Mutations in a minibinder against a VWA N-terminal domain-containing protein

The target was a VWA N-terminal domain-containing protein.

Target sequence: MKVLSSHLCGVCFVFMWTIRSTSSLDVSGTHQGIPPAVVKLWASAFGGEMKSIAAKYSGSQLLQKKYKEFEHSVRVEEIDGLKLVKKLAENMEEMFRKKADAMKRLVEAAEEAHLQHEEDANLQYEYFNAVLINEVDEEGNNVELGGDFILQPNDHFNNLSVNLSLSVVQVPTNMYNKDSAIVNGVYWSEALNKVFVDNFERDPSLIWQYFGSAKGFFRQYPGIKWTPDEHGVIAFDCRNRKW

Starting binder: GIYVYLDDDYSFFFEIYHYIKQNIKDPEELRELQIAVARSVAESQGIDTRGIKDEELQYLIRVFDKYNEFENWLEERARRYDDDDFDFFFFLKF

Backbone model:
């Protein structure tokens, strides 16, 4: 389940990247058609693709058809539709405002921290690597990048053990976990920890907050240990700039 | 560039709305699609929109317009950082 969830998260980032990258109209206004990803999104917005998928796997299309057939006869005391639309608009606006504000705080903090950082090719920095934290060698000493990291079970996170004060860093190819570009990016992006904490305090419905860099790492809050499942695969890779 | 994803019940409709605002040039066609998106999100939440006038869907369209302003804000900042070495990704899971 964790591996599948990680793949879905990575697929979402690639999907959003593709939409933003391929929606260009700079090809002399004669774009070679609408990207297939956008057509899929459009179809989903009007319910066509979701209805087809649901019908294929659950018989829900039959239930929806029966509901529509009886709609005129069973809606005796229907609630005012306009009142429902207004309430939906209020709910959507409140949810959007919270999420947009949280995101703006992250974007602005990352921009400021990056701007203030001076690249140092010789920088040494011991960070908390999500795969390595709490790992010990044969002598009982923490491995490099694997320092002691407090994890406590938490009901909000499905009883996963997390650290609500700190984030962890994952480098998809740990062979490069000391590469100068990664170490510098991990160093300056520590400034995001305070923003992650503030965002969660303001909106306790948040679960995960992620920051990724094309330099080849991503940061996840709350801090959690990534244990490769029985397949040993950790799927997320933000380094591919041409997704 | 700056890449953002908000994982929630409405994000899919927000993204479609932003696409429509960016790409539909004909004002009449744009209005029809804006209304269609608003009806689709309402029906996805179980609201029967057959008795709801197009003008009354403006309550939803105004929220979508605020989201579109946020997307424009992200795009402006992405243009400031159109260097491959400055690509940030953000994802919030609720």
């Amino acid at each position: 389940m964790k591996v599948l969830s990680s793949h879905l998260c990575g697929v979402c980032f690639v999907f959003m990247w593709t939409i933003r990258s391929t929606s260009s109209l700079d090809v002399s206004g004669t774009h070679q058609g609408i990207p297939p990803a956008v057509v899929k999104l459009w179809a989903s917005a009007f319910g066509g693709e979701m209805k087809s998928i649901a019908a294929k796997y659950s018989g829900s299309q039959l239930l929806q058809k029966k509901y529509k057939e009886f709609e005129h006869s069973v809606r005796v005391e229907e609630i005012d539709g306009l009142k429902l639309v207004k309430k939906l608009a209020e709910n959507m606006e409140e949810m959007f405002r919270k999420k947009a504000d949280a995101m703006k705080r992250l974007v602005e903090a990352a921009e400021e921290a990056h701007l203030q950082h001076e690249e140092d090719a010789n920088l040494q920095y011991e960070y908390f690597n999500a795969v390595l934290i709490n790992e010990v060698d044969e002598e009982g000493n923490n491995v490099e990048l694997g320092g002691d990291f407090i994890l406590q079970p938490n009901d909000h996170f499905n009883n996963l053990s997390v650290n609500l004060s700190l984030s962890v860093v994952q480098v998809p190819t740990n062979m490069y976990n000391k590469d100068s570009a990664i170490v510098n990016g991990v160093y300056w992006s520590e400034a995001l920890n305070k923003v992650f904490v503030d965002n969660f305090e303001r909106d306790p419905s948040l679960i995960w907050q992620y920051f990724g860099s094309a330099k080849g790492f991503f940061r996840q809050y709350p801090g959690i240990k990534w244990t490769p499942d029985e397949h040993g695969v950790i799927a997320f890779d933000c380094r591919n700039r041409k997704w | 560039g700056i890449y953002v994803y908000l994982d929630d019940d409405y994000s899919f409709f927000f993204e479609i709305y932003h696409y429509i605002k960016q790409n539909i040039k004909d004002p009449e066609e744009l209005r029809e699609l804006q209304i269609a998106v608003a009806r689709s999100v309402a029906e996805s939440q179980g609201i029967d929109t057959r008795g709801i006038k197009d003008e009354e869907l403006q309550y939803l369209i105004r929220v979508f317009d605020k989201y579109n302003e946020f997307e424009n804000w992200l795009e402006e900042r992405a243009r400031r950082y159109d260097d491959d070495d400055f690509d940030f990704f953000f994802f919030l899971k609720f």

Nothing was measured in a laboratory: every structure and outcome was a computed prediction.

The mutant L60Y+F94W was expected to be a weaker binder than the starting design, which served as the baseline. In the binder's third helix, Y60 exchanged target L88 for M92. At the C-terminus, W94 kept target K99 and L206, reached S205 and hydrogen-bonded to D203. However, the binder shifted and its L6, D8 and Y10 lost contacts, suggesting that the larger rings were accommodated at a cost elsewhere.

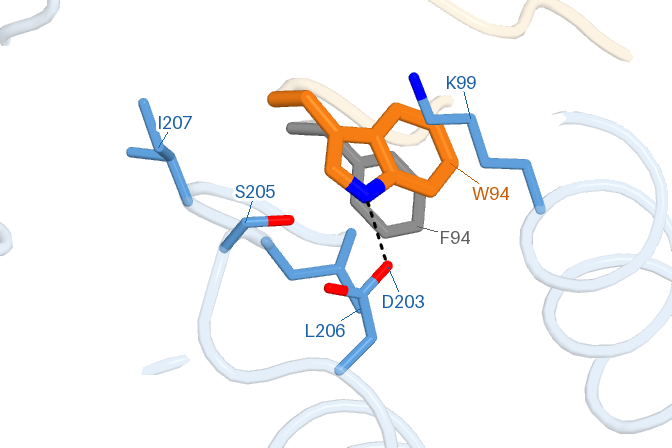
F94W near target K99, D203 and L206, with the old side chain gray, the new one orange and target residues blue. These views use one predicted model apiece and draw its polar contacts as dashes; only those that persist from model to model count as bonds in the text.

F64V+D87L+F90V+K93Y was predicted to bind far more weakly. F90, on the binder strand that paired with a target strand, had nestled against target M103, L106, V107, A110 and F211; valine reached only M103 and L106. V64 lost target M92, while L87 and Y93 kept their backbone hydrogen bonds and added packing. Underfilling the hydrophobic site around position 90 was a plausible cause.

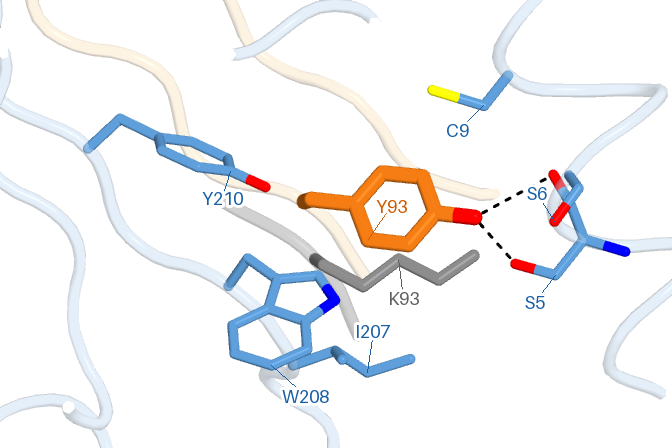
K93Y beside target S5, C9, I207 and W208.

Weaker binding was expected of Y10W+R50H+Y59D+F94L. In the third helix, Y59 had rested against target L82 and K86, and aspartate traded that packing for a salt bridge to K86, perhaps a poor exchange. W10 added target N91, L94 kept the same neighbors, and position 50 made no lasting contact before or after.

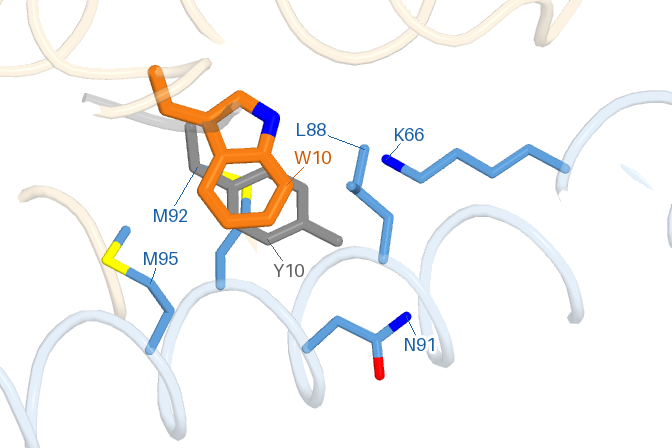
Y10W among target L88, N91, M92 and M95.

F13L+A42G gave an expected weaker binder. Binder L13 gained a contact with target M50, position 42 still only grazed target L88, and binder Y10 slipped off L88. These contacts explained little, though glycine's flexibility may have destabilized the second helix.

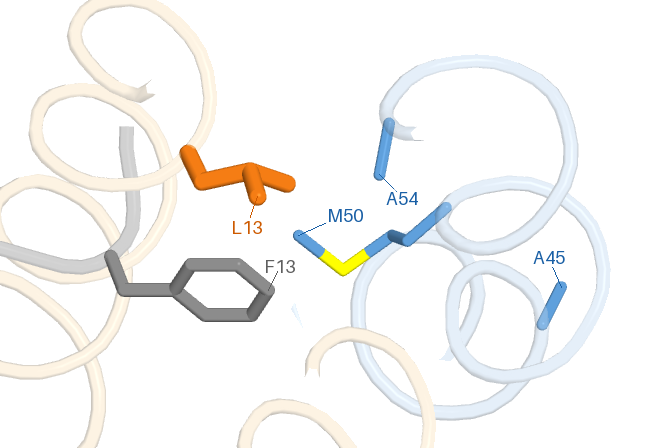
F13L near target A45, M50 and A54.

With R77Y+F94L, predicted binding weakened. In the third helix, tyrosine replaced the salt bridge to target E111 with a hydrogen bond and reached V107. L94 left target L206 for M95 and S205 while keeping K99. Losing either the charge pair or the terminal ring could have outweighed the gains.

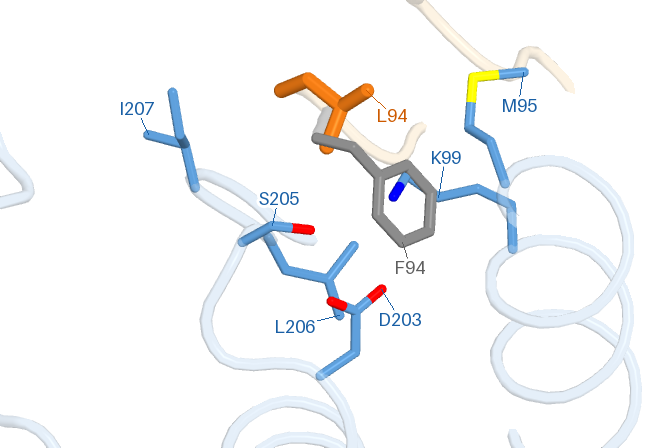
F94L with target M95, K99, S205 and L206.

F86Y+K93G was expected to be a weaker binder. Y86 lay against target H114 as phenylalanine had. G93 preserved the backbone hydrogen bonds to target I207 and W208 but had no side chain to lay against W208. That loss, together with glycine's poor strand-forming tendency, made K93G the likelier cause.

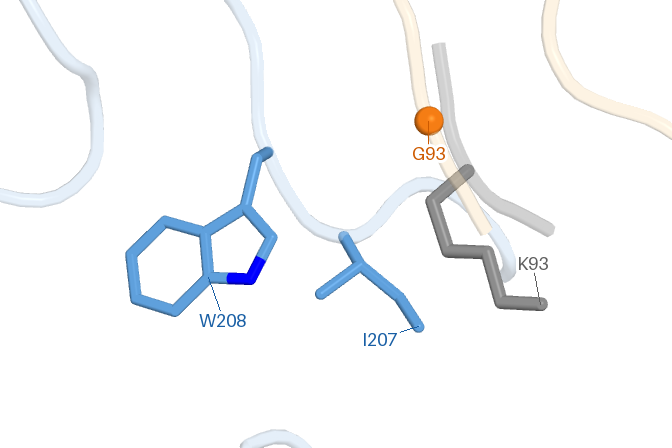
K93G opposite target I207 and W208.

I16V+Q45I+L60V+F94Y left expected binding about the same and was not adopted. Y94 retained target K99 and L206, consistent with tyrosine being a close stand-in for phenylalanine. I45 stayed on target L88, V16 reached target W42, and V60 exchanged target V85, L88 and A89 for M92. The hydrophobic packing seemed to have been redistributed without net benefit.

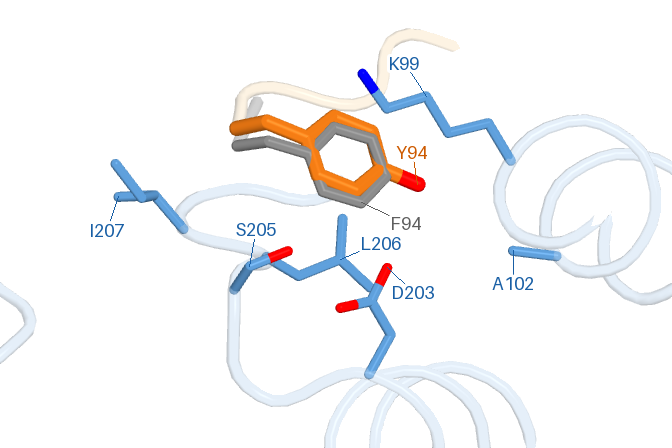
F94Y near target K99 and L206, with the old binder overlaid on the new pose.

The prediction for L33I+K66R+F89P+F94Q was a weaker binder. Proline, which lacks an amide hydrogen, probably disrupted the strand pairing: position 89 lost its backbone hydrogen bond to target G212 and its packing on F13, and binder D87 lost its bond to target A214. Q94 also left target K99 and L206. R66 kept the salt bridge to target E93 but lost F96, while I33 picked up target V39.

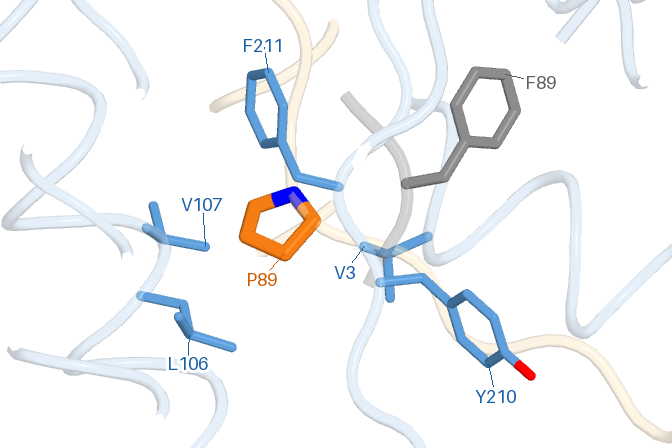
F89P near target Y210 and F211, with the old binder overlaid on the new pose.

L6F+F91Y was expected to be a stronger binder and became the baseline. In the loop after the first strand, F6 met target K99 and M103 as leucine had, but offered a broader nonpolar surface. Y91 kept its packing and backbone hydrogen bond with target Y210 and also reached target F13. Either mutation may have improved the fit; neither was tested alone.

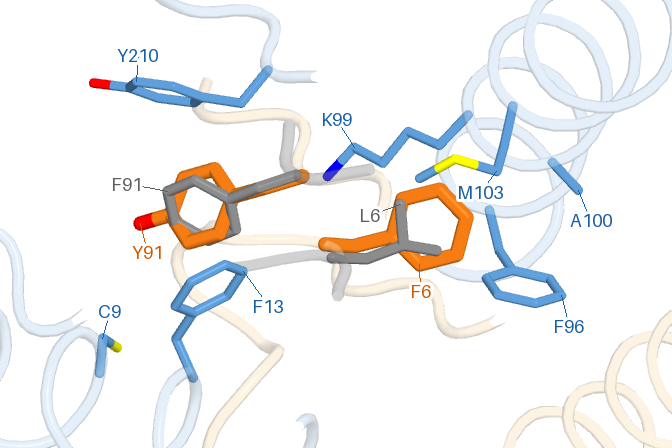
L6F and F91Y with target F13, K99, M103 and Y210.

Against this baseline, W73R+Y81K was expected to bind about equally well and was set aside. W73 had covered target K104, V107 and E108, whereas arginine made no persistent contact; position 81 made none in either model. The tryptophan's packing was apparently dispensable, for reasons the contacts did not reveal.

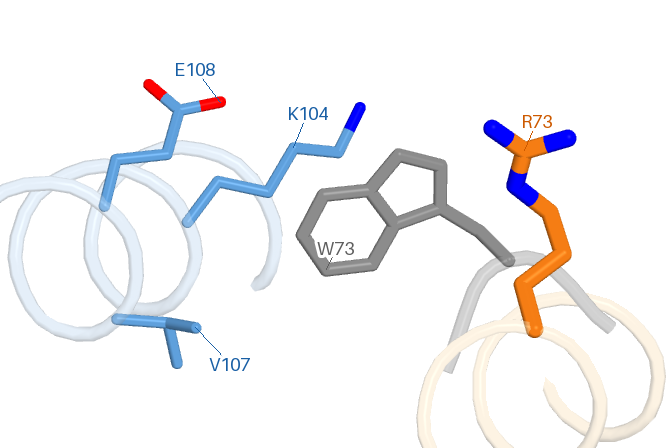
W73R beside target K104, V107 and E108.

Y5F+E43A+D87F+Y91F produced a far weaker predicted binder. On the first strand, Y5 had hydrogen-bonded to the backbone of target C9 and lain against F13 and M16; phenylalanine lost all of this. Reverting position 91 also removed its contact with target F13. F87 still engaged target A214, and position 43 stayed off the interface, so the missing tyrosine hydroxyls were the leading suspects.

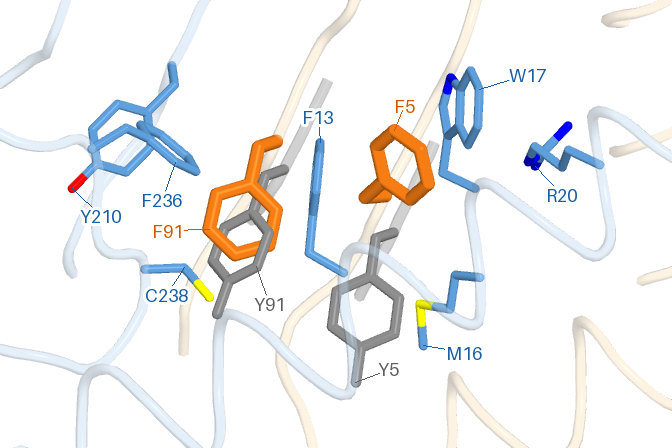
Y5F and Y91F with target F13, M16 and Y210.

D7N+I16L made little difference to expected binding, and the baseline stood. Loop position 7 had no stable partner either way. In the first helix, L16 gained target I53, while binder E71 lost a salt bridge to target R20, so small gains and losses may have cancelled.

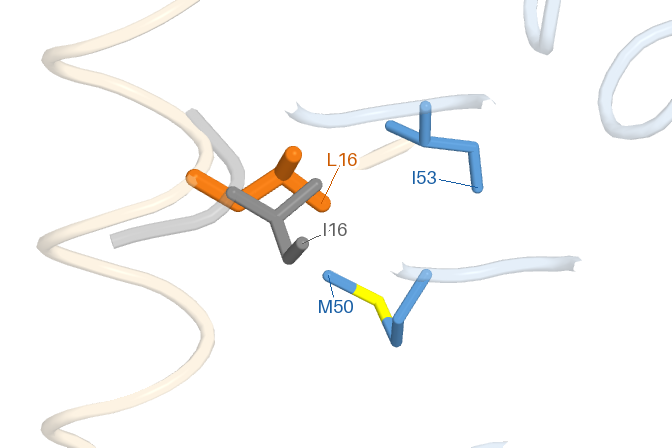
I16L near target M50 and I53.

A far weaker binder was expected from E15Q+Y19F+E56Q+F90P. P90 retained only target M103 from the hydrophobic site, and nearby binder F88 lost target H114 and W188. Q15 drew back from target M16 and F19 left target I34, while Q56 stayed on target L82. As with valine, removing the ring at position 90 probably mattered most, and proline may also have distorted the strand.

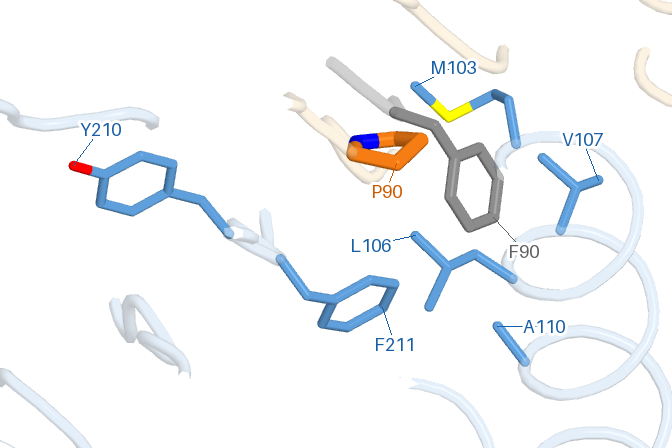
F90P amid target M103, L106, V107, A110 and F211.

L60I+F64L+K66H+F88V was expected to bind more strongly and was carried forward as the baseline. H66 replaced the salt bridge to target E93 with a hydrogen bond and added packing against F96. I60 kept target V85 and exchanged L88 and A89 for M92, which binder position 64 no longer touched. V88 retained only target F211, but in the shifted complex binder F86 covered target A110, H114 and W188, and binder D84 and D85 hydrogen-bonded to target K215 and H114, respectively. The gain may have come from this joint rearrangement, with no single mutation isolated.

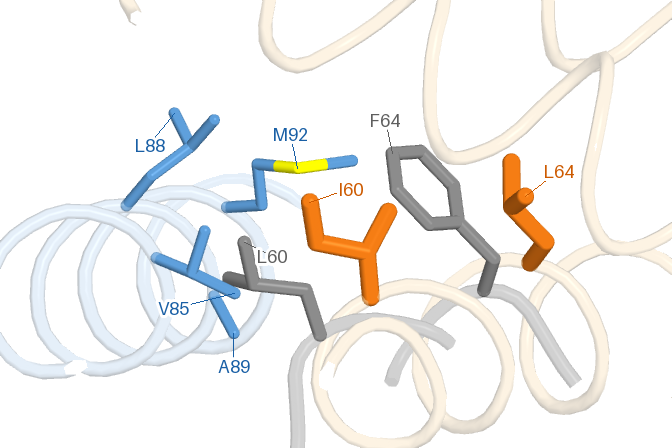
L60I and F64L against target V85, L88, A89 and M92.

Relative to that design, F12L+F70H was expected to be a weaker binder. L12 lost target F46. In the third helix, H70 kept target F96, A100 and K104 but lost M103, and binder D84 gave up its bond to target K215. The smaller, more polar histidine may have suited this largely nonpolar patch less well, although F12L could equally have contributed.

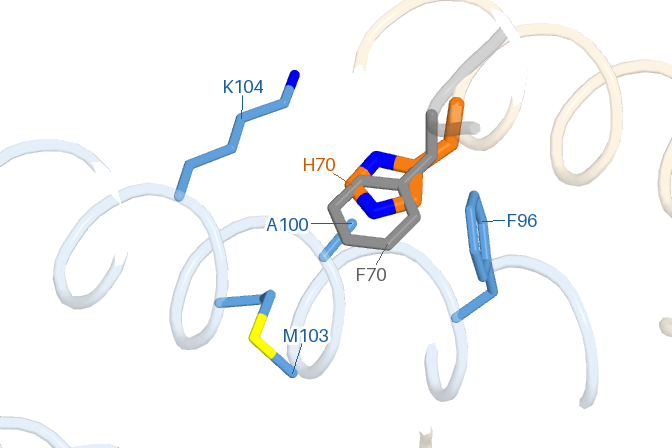
F70H facing target F96, A100, M103 and K104.

For E71M+F86Y+F89H+K93D, expected binding was essentially unchanged, and the baseline was kept. H89 lost target F13 but held W17 and, unlike proline, the backbone bond to G212. D93 kept its backbone bonds and, unlike glycine, still lay against target W208. Y86 traded some packing for a hydrogen bond to the backbone of target E111, and M71 had no regular partner. Positions 89 and 93 thus appeared tolerant of polar side chains that preserved these interactions.

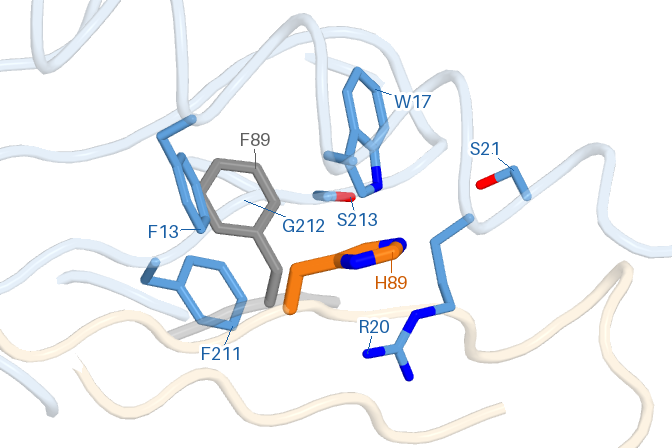
F89H near target F13, W17 and G212.

The best design overall was L6F+L60I+F64L+K66H+F88V+F91Y, which had a confidently modelled interface and was expected to be a stronger binder than the start.

Final binder: GIYVYFDDDYSFFFEIYHYIKQNIKDPEELRELQIAVARSVAESQGIDTRGIKDEELQYIIRVLDHYNEFENWLEERARRYDDDDFDVFFYLKF

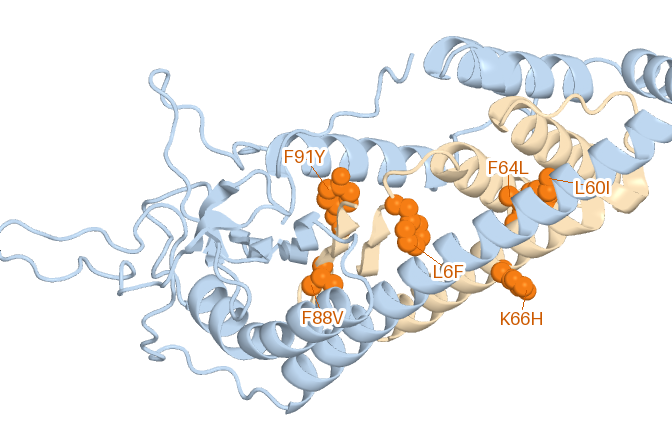
The whole final complex, with the target pale blue, the binder pale orange and the mutated side chains as orange spheres.

The predictions favored a binder that paired its strand at positions 87 to 93 with target I207 to A214 and covered the target's helical face from L82 to H114. On the strand, they favored a large hydrophobic ring at 90, where both replacements came in mutants predicted to be far weaker, along with tyrosine at 91, a side chain at 93 able to reach target W208, and phenylalanine or tyrosine at the terminal position 94. Elsewhere on the binder, they favored tyrosine at 5, aromatic residues at 6, 12, 59 and 70, arginine at 77 opposite target E111, and I60, L64, H66 and V88 as a set. They disfavored proline or glycine in the pairing strand and, less clearly, glycine in the second helix. Because every mutant combined mutations, each positional preference remained an inference.